Mutating a nanobody against ribonuclease U2

A lone lysine sits on a helix at this site on Tilletia ribonuclease U2, its positive charge set among loops bearing aromatic and acidic residues. All structures and outcomes here are computed by a model, not measured in an experiment.

Target sequence: MQIYATSIAVLGLVSTAFAASGVPSSTNCNGRTYTSDDISTAIDAAVQDKASGHLVDDYPHMYYVEPSEGITLSCSGSGPYYEFPLVKNGPYYSTKSNYVSPGPDRVIYTGNGIFCADVTHIGSGSSTFGQCDDAGSSSGGGYYYKRQADH

Starting nanobody: QVQLVETGGGLVQAGGSLRLSCAASGNIFSSLFFGWYRQAPGKQRELVAAINIDGQAAYADSVQGRFTISRDNAKNAVYLQMNSLTPEDTAVYFCNAEKARRRGSGSSQDYWGQGTQVTVSS

Co-folded model of the target and the binder:
Amino acid sequence: MQIYATSIAVLGLVSTAFAASGVPSSTNCNGRTYTSDDISTAIDAAVQDKASGHLVDDYPHMYYVEPSEGITLSCSGSGPYYEFPLVKNGPYYSTKSNYVSPGPDRVIYTGNGIFCADVTHIGSGSSTFGQCDDAGSSSGGGYYYKRQADH
Amino acid sequence: QVQLVETGGGLVQAGGSLRLSCAASGNIFSSLFFGWYRQAPGKQRELVAAINIDGQAAYADSVQGRFTISRDNAKNAVYLQMNSLTPEDTAVYFCNAEKARRRGSGSSQDYWGQGTQVTVSS
Repeated sequence: MQIYATSIAVLGLVSTAFAASGVPSSTNCNGRTYTSDDISTAIDAAVQDKASGHLVDDYPHMYYVEPSEGITLSCSGSGPYYEFPLVKNGPYYSTKSNYVSPGPDRVIYTGNGIFCADVTHIGSGSSTFGQCDDAGSSSGGGYYYKRQADH
Repeated sequence: QVQLVETGGGLVQAGGSLRLSCAASGNIFSSLFFGWYRQAPGKQRELVAAINIDGQAAYADSVQGRFTISRDNAKNAVYLQMNSLTPEDTAVYFCNAEKARRRGSGSSQDYWGQGTQVTVSS
């Protein structure tokens, strides 16, 4: 008589994958539009690549806040920050035998997968970032730098 | 080249404490960012705590308030004080170091130790 008293003890199966959090619904980086799925895919891949030690074209790597850039990070109190290429239909991938340019756009995030900012290189050959135009961004969060689209 | 060696792992009862140490070789210690990662059996390696060159720390939610990362530039060492341990903290703990690089630089300088086992018995 005791059947069915079986299974079920297996809750909380796998919490392995970080799910990116705090991601805007979309962003526009100098005319290139990315969805929340594009942004989440980049963050999730980057967190996994860093944790596994298997970097792609030296990404992810640390992002340093440069106060003169005026980038507002939506993430609170978290560091170090990282950057990873933001591309359509990602995640970004490149090999020595099949190089793919990372392009100008990056997502900034914390090591635990919390979204901080979408940024883009401004100016030719420049290492300087400007902030992309996130959907749902509010003035309550800080400084927004529209000039990156006008260079 | 930076080499990292973790020590201080071991077996401890739930509710107990351990202090992990990470010794870093080389003369660039004060310019490195450090993190502690852990990997439980069958799981992906995850970030536990990180500390920047200025000594500001960040923690995973699961350890906030129980773990403290610190660095001692004079001793070239990074520490993880782990209090109120539970069996869910059982894992191999890895020290990670990362050297800042200029934007647009081609080379990553990411270093890992071989890990130290922490086992928390119920």

Numbering runs sequentially along each chain, without an antibody scheme. At the start, that lysine, target Lys50, forms salt bridges with binder Glu98 and Asp110. Every mutation is made in the binder, on the best design so far, called the parent.

What does Phe33Met in CDR1 do? Result: It is predicted to weaken binding. The ring rests against target Met62 and Pro80, whereas the flexible methionine yields no reliable pose, leaving its contacts unknown.

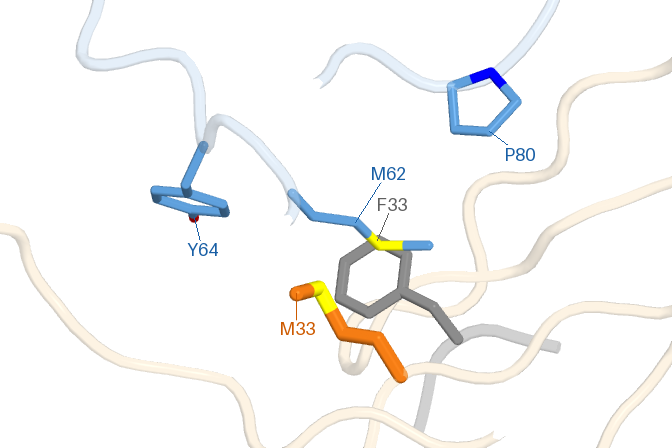
Phe33Met, with the old side chain gray, the new one orange, and target Met62, Tyr64 and Pro80 blue. Each close-up shows one of several predicted models, with close polar atoms joined by dashes; the description keeps to bonds found in a majority of the models.

How do Arg103Ile and Ser108Gly in CDR3 fare together? Result: The pair is computed to be strongly unfavorable. Arg103 forms a salt bridge with target Glu69 and hydrogen bonds to the backbone of target Tyr64 and Ser127, while the Ser108 backbone bonds to target Asp58. The mutant cannot be placed reliably. Lost charge or a looser loop could be responsible.

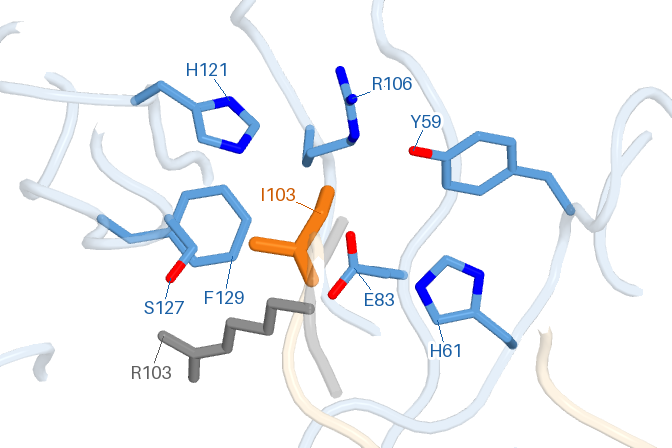
Arg103Ile, with target residues including His61, Ser127 and Phe129.

What follows from Ala100Val in CDR3? Result: Weaker binding is predicted. Neither side chain keeps steady contact with the target, and binder Tyr59 gains a backbone hydrogen bond to target Asn112, so the contacts do not explain the loss.

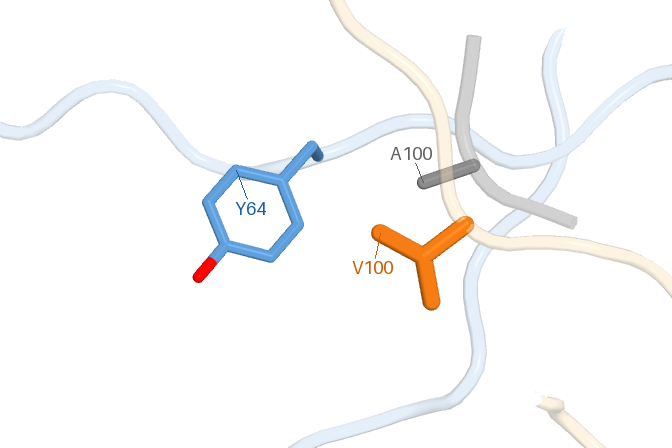
Ala100Val, with target Tyr64.

What if Gln56Asn and Ala58Tyr in CDR2 join Asp110Tyr in CDR3? Result: This design is predicted to strengthen binding and becomes the parent. Asn56 grazes target Ser78, and Tyr58 covers target Gly79, Pro80, Gly111 and Asn112, where alanine only brushed Gly79. Tyr110 trades the salt bridge for packing against target Lys50 and Leu55 and a hydrogen bond to the Pro60 backbone. The pose also shifts, and no single mutation can take the credit.

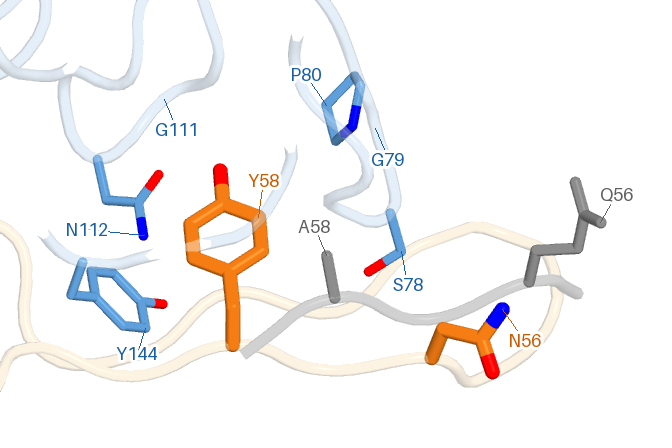
Ala58Tyr and Gln56Asn, with target residues including Ser78, Gly79, Pro80, Gly111 and Asn112.

How does Arg103Tyr compare with this parent? Result: It is predicted to weaken binding greatly. No dependable pose emerges. Tyrosine can pack and hydrogen bond, but it probably misses the charge that pairs arginine with target Glu69.

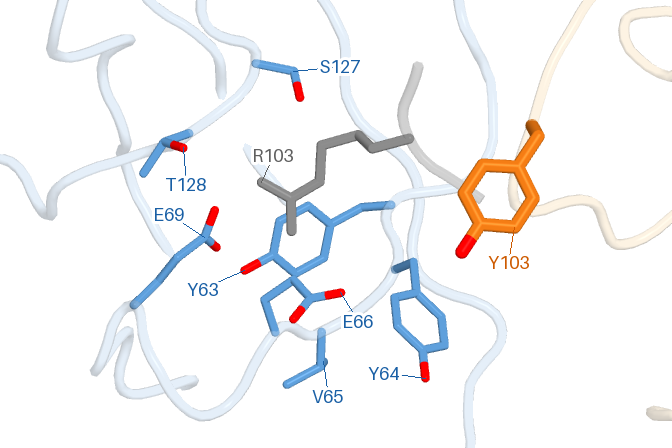
Arg103Tyr laid onto the parent's pose, with target residues including Tyr64, Glu69 and Ser127.

What about Asn52Asp in CDR2 with Ser108Ala? Result: The combination is computed to be unfavorable. Asp52 turns a glancing contact with target Ser78 into a hydrogen bond, while Ala108 leans on target His61 and loses the backbone bond to Asp58. Binder Tyr58 also stops packing against target Gly111 and Asn112. These losses may outweigh the gains.

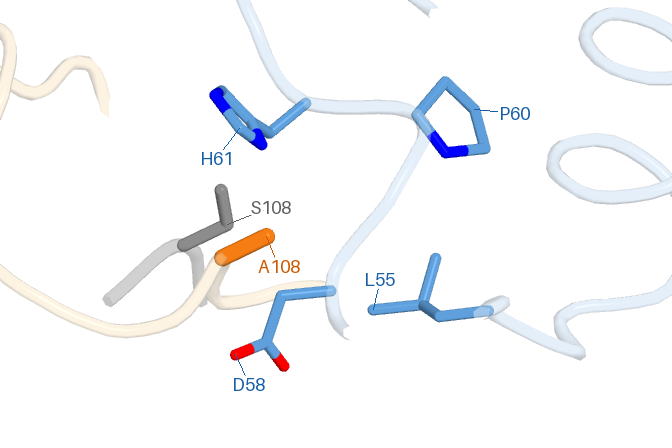
Ser108Ala, with target Leu55, Asp58, Pro60 and His61.

What happens with Arg101Thr in CDR3? Result: Predicted binding weakens sharply. Arginine lies against target His61 and hydrogen bonds to it. Threonine may be too short to do likewise, though its pose is uncertain.

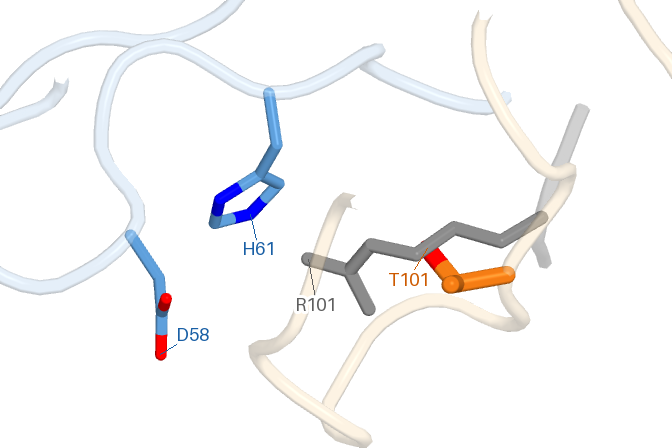
Arg101Thr, with target Asp58 and His61.

How does Ser108Ile fare? Result: It is computed to be highly unfavorable. The parent's backbone bonds to target Asp58 here, and the mutant has no trustworthy pose. Isoleucine may be too bulky for this part of the loop.

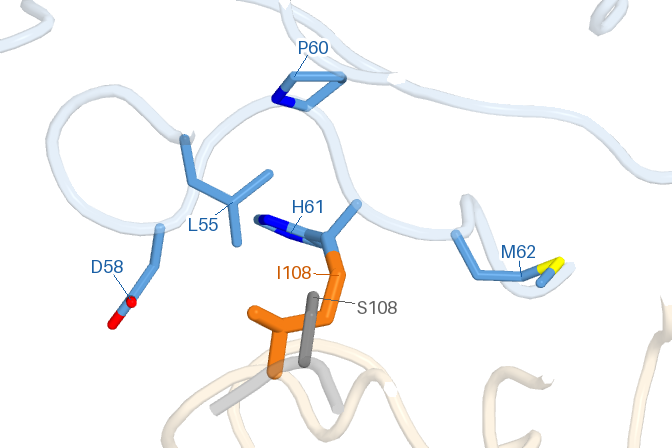
Ser108Ile, with target residues including Leu55, Asp58 and His61.

What comes of combining Phe33Asn, Ala57Gly in CDR2, and Arg101Tyr? Result: Together they are predicted to weaken binding greatly. Asn33 keeps contact with target Met62 and bonds to Tyr64, Gly57 skims target Pro80, and Tyr101 meets target His61 without arginine's hydrogen bond. The pose shifts, costing framework contacts with target Gln48 and Ala51. This design alone cannot assign blame.

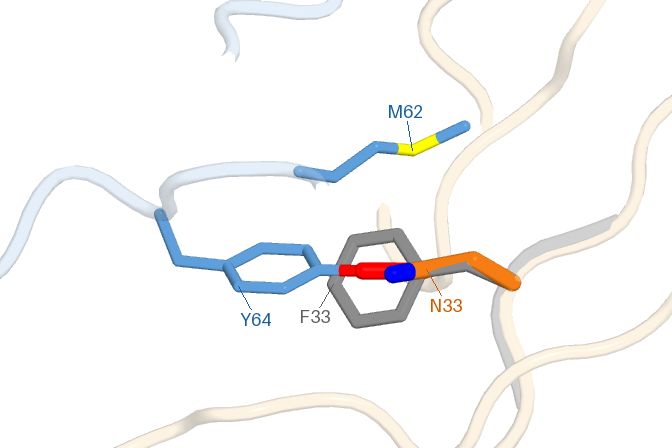
Phe33Asn, with the parent laid onto the new pose and target Met62 and Tyr64 drawn.

What does Phe33Asn do alone? Result: It is computed to be favorable and is carried forward. Asparagine gives up target Pro80 but still touches Met62, while binder Leu47 gains a backbone hydrogen bond to target Asn112. A compact polar residue may seat the binder better than phenylalanine or methionine. The previous loss therefore probably involves Arg101Tyr or Ala57Gly.

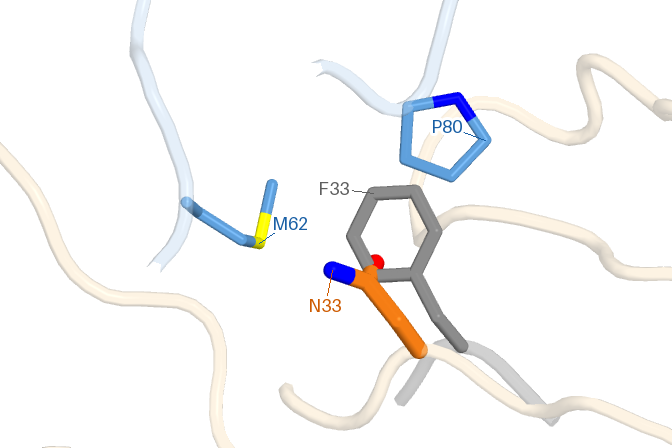
Phe33Asn, with target Met62 and Pro80.

What is the effect of the reversion Tyr110Asp? Result: Binding is predicted to strengthen, making this the parent. Aspartate loses the bond to target Pro60, restores the salt bridge with Lys50 and keeps contact with Leu55. Charge pairing seems to suit this lysine better than a ring does, suggesting that the earlier gain came from CDR2.

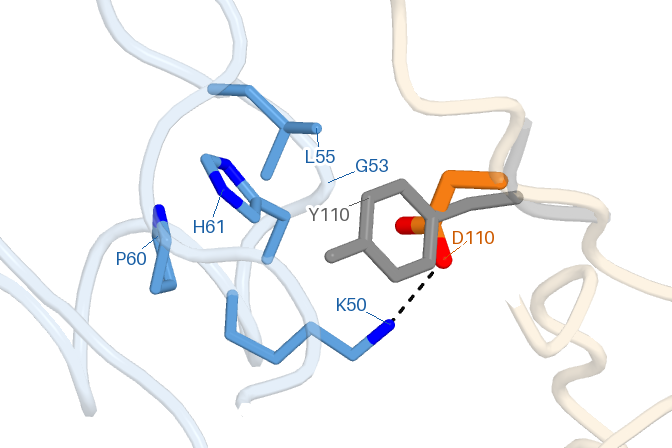
Tyr110Asp, with target residues including Lys50, Leu55 and Pro60.

How do Tyr58Ala and Ser108Val act together? Result: The pair is computed to be favorable, and both are kept. Ala58 gives up tyrosine's contacts with target Gly111 and Asn112, but the backbone of binder Tyr59 now bonds to Asn112. Where serine had only glancing contacts in this parent, Val108 nestles against target Asp58 and His61 and bonds to Asp58 through its backbone. Valine may fit where the larger isoleucine did not, but the parents differ and neither mutation is isolated.

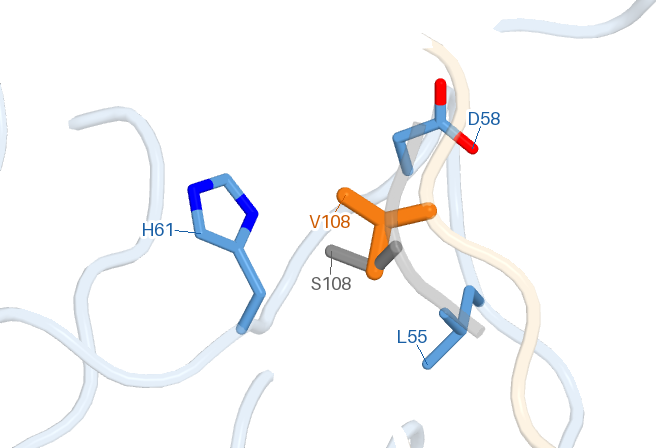
Ser108Val, with target Leu55, Asp58 and His61.

What if Ala50Met in CDR2 accompanies Arg103Val and Ser107His in CDR3? Result: Much weaker binding is predicted. Met50 presses on target Pro80, Tyr82 and Gly111, and His107, like serine, hardly reaches target Asp58. The pose shifts, and Val103 has no steady contact, so the lost salt bridge is one plausible cause.

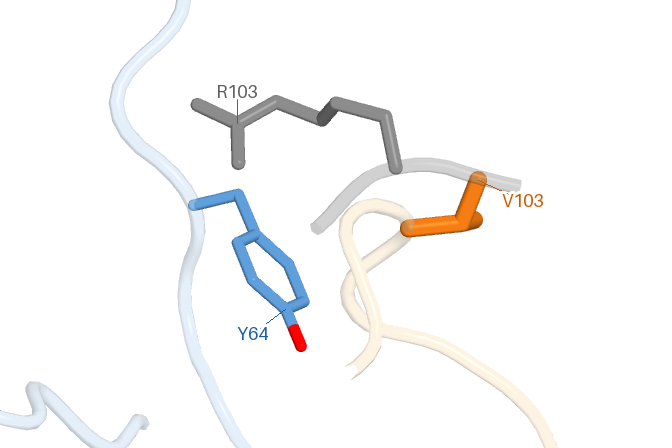
Arg103Val, with the parent laid onto the new pose and target Tyr64 drawn.

What does Ala50Met do by itself? Result: It is computed to be strongly unfavorable. Alanine only skims the target, while methionine again packs against target Pro80, Tyr82 and Gly111. However, binder Leu47 loses target Gly111, and binder Asn52 and Ala100 lose target Tyr64. The added bulk appears to push neighboring contacts apart.

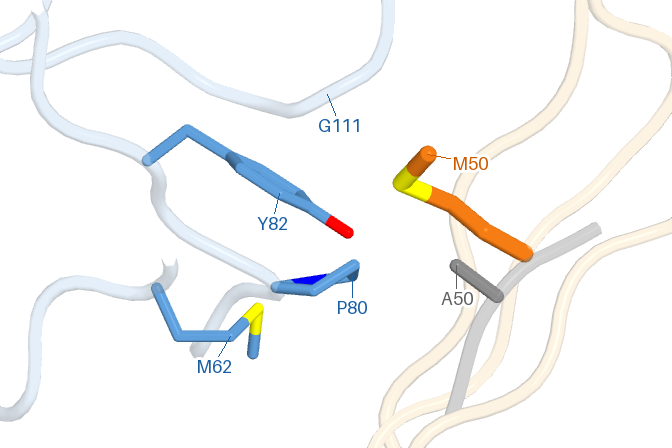
Ala50Met, with target Met62, Pro80, Tyr82 and Gly111.

How does Arg103Phe fare? Result: It is predicted to weaken binding. The ring rests on target His151, abandoning arginine's bonds to target Glu69 and Tyr64 and its packing against Glu66, Ser127 and Phe129. A nonpolar contact seems a poor substitute for that network.

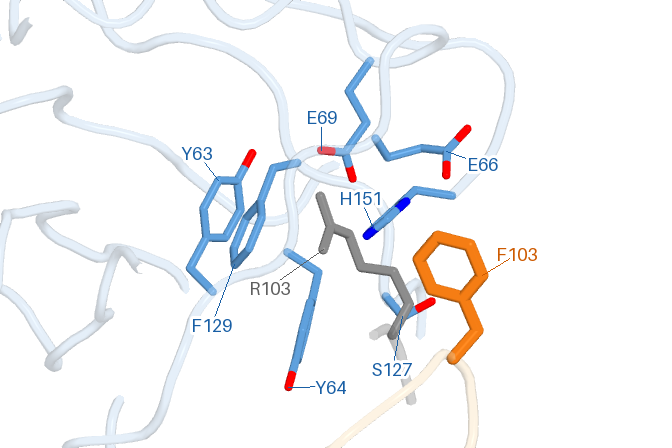
Arg103Phe, with target residues including Tyr64, Glu69, Phe129 and His151.

The best design carries Phe33Asn, Gln56Asn and Ser108Val, and is predicted to bind much more strongly than the starting nanobody.

Final nanobody: QVQLVETGGGLVQAGGSLRLSCAASGNIFSSLNFGWYRQAPGKQRELVAAINIDGNAAYADSVQGRFTISRDNAKNAVYLQMNSLTPEDTAVYFCNAEKARRRGSGSVQDYWGQGTQVTVSS

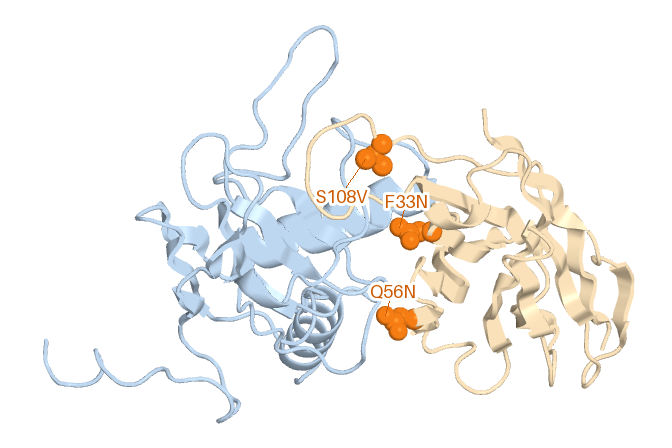
The final complex, with the target pale blue, the binder pale orange, and side chains that differ from the start as orange spheres.

For this target, the predictions favor charge pairing from CDR3: binder Glu98 and Asp110 against target Lys50, and binder Arg103 against target Glu69. They also favor keeping binder Arg101 and placing asparagine at position 33, beside target Met62 and Tyr64. Binder Asn56 near target Ser78 and binder Val108 against target Asp58 and His61 belong to favorable combinations, though neither is tested alone. The predictions argue against uncharged replacements at binder position 103, methionine at 33 or 50, valine at 100, threonine at 101 and isoleucine at 108. Alanine is preferred at 50 and 100, where the larger side chains tried lower predicted affinity.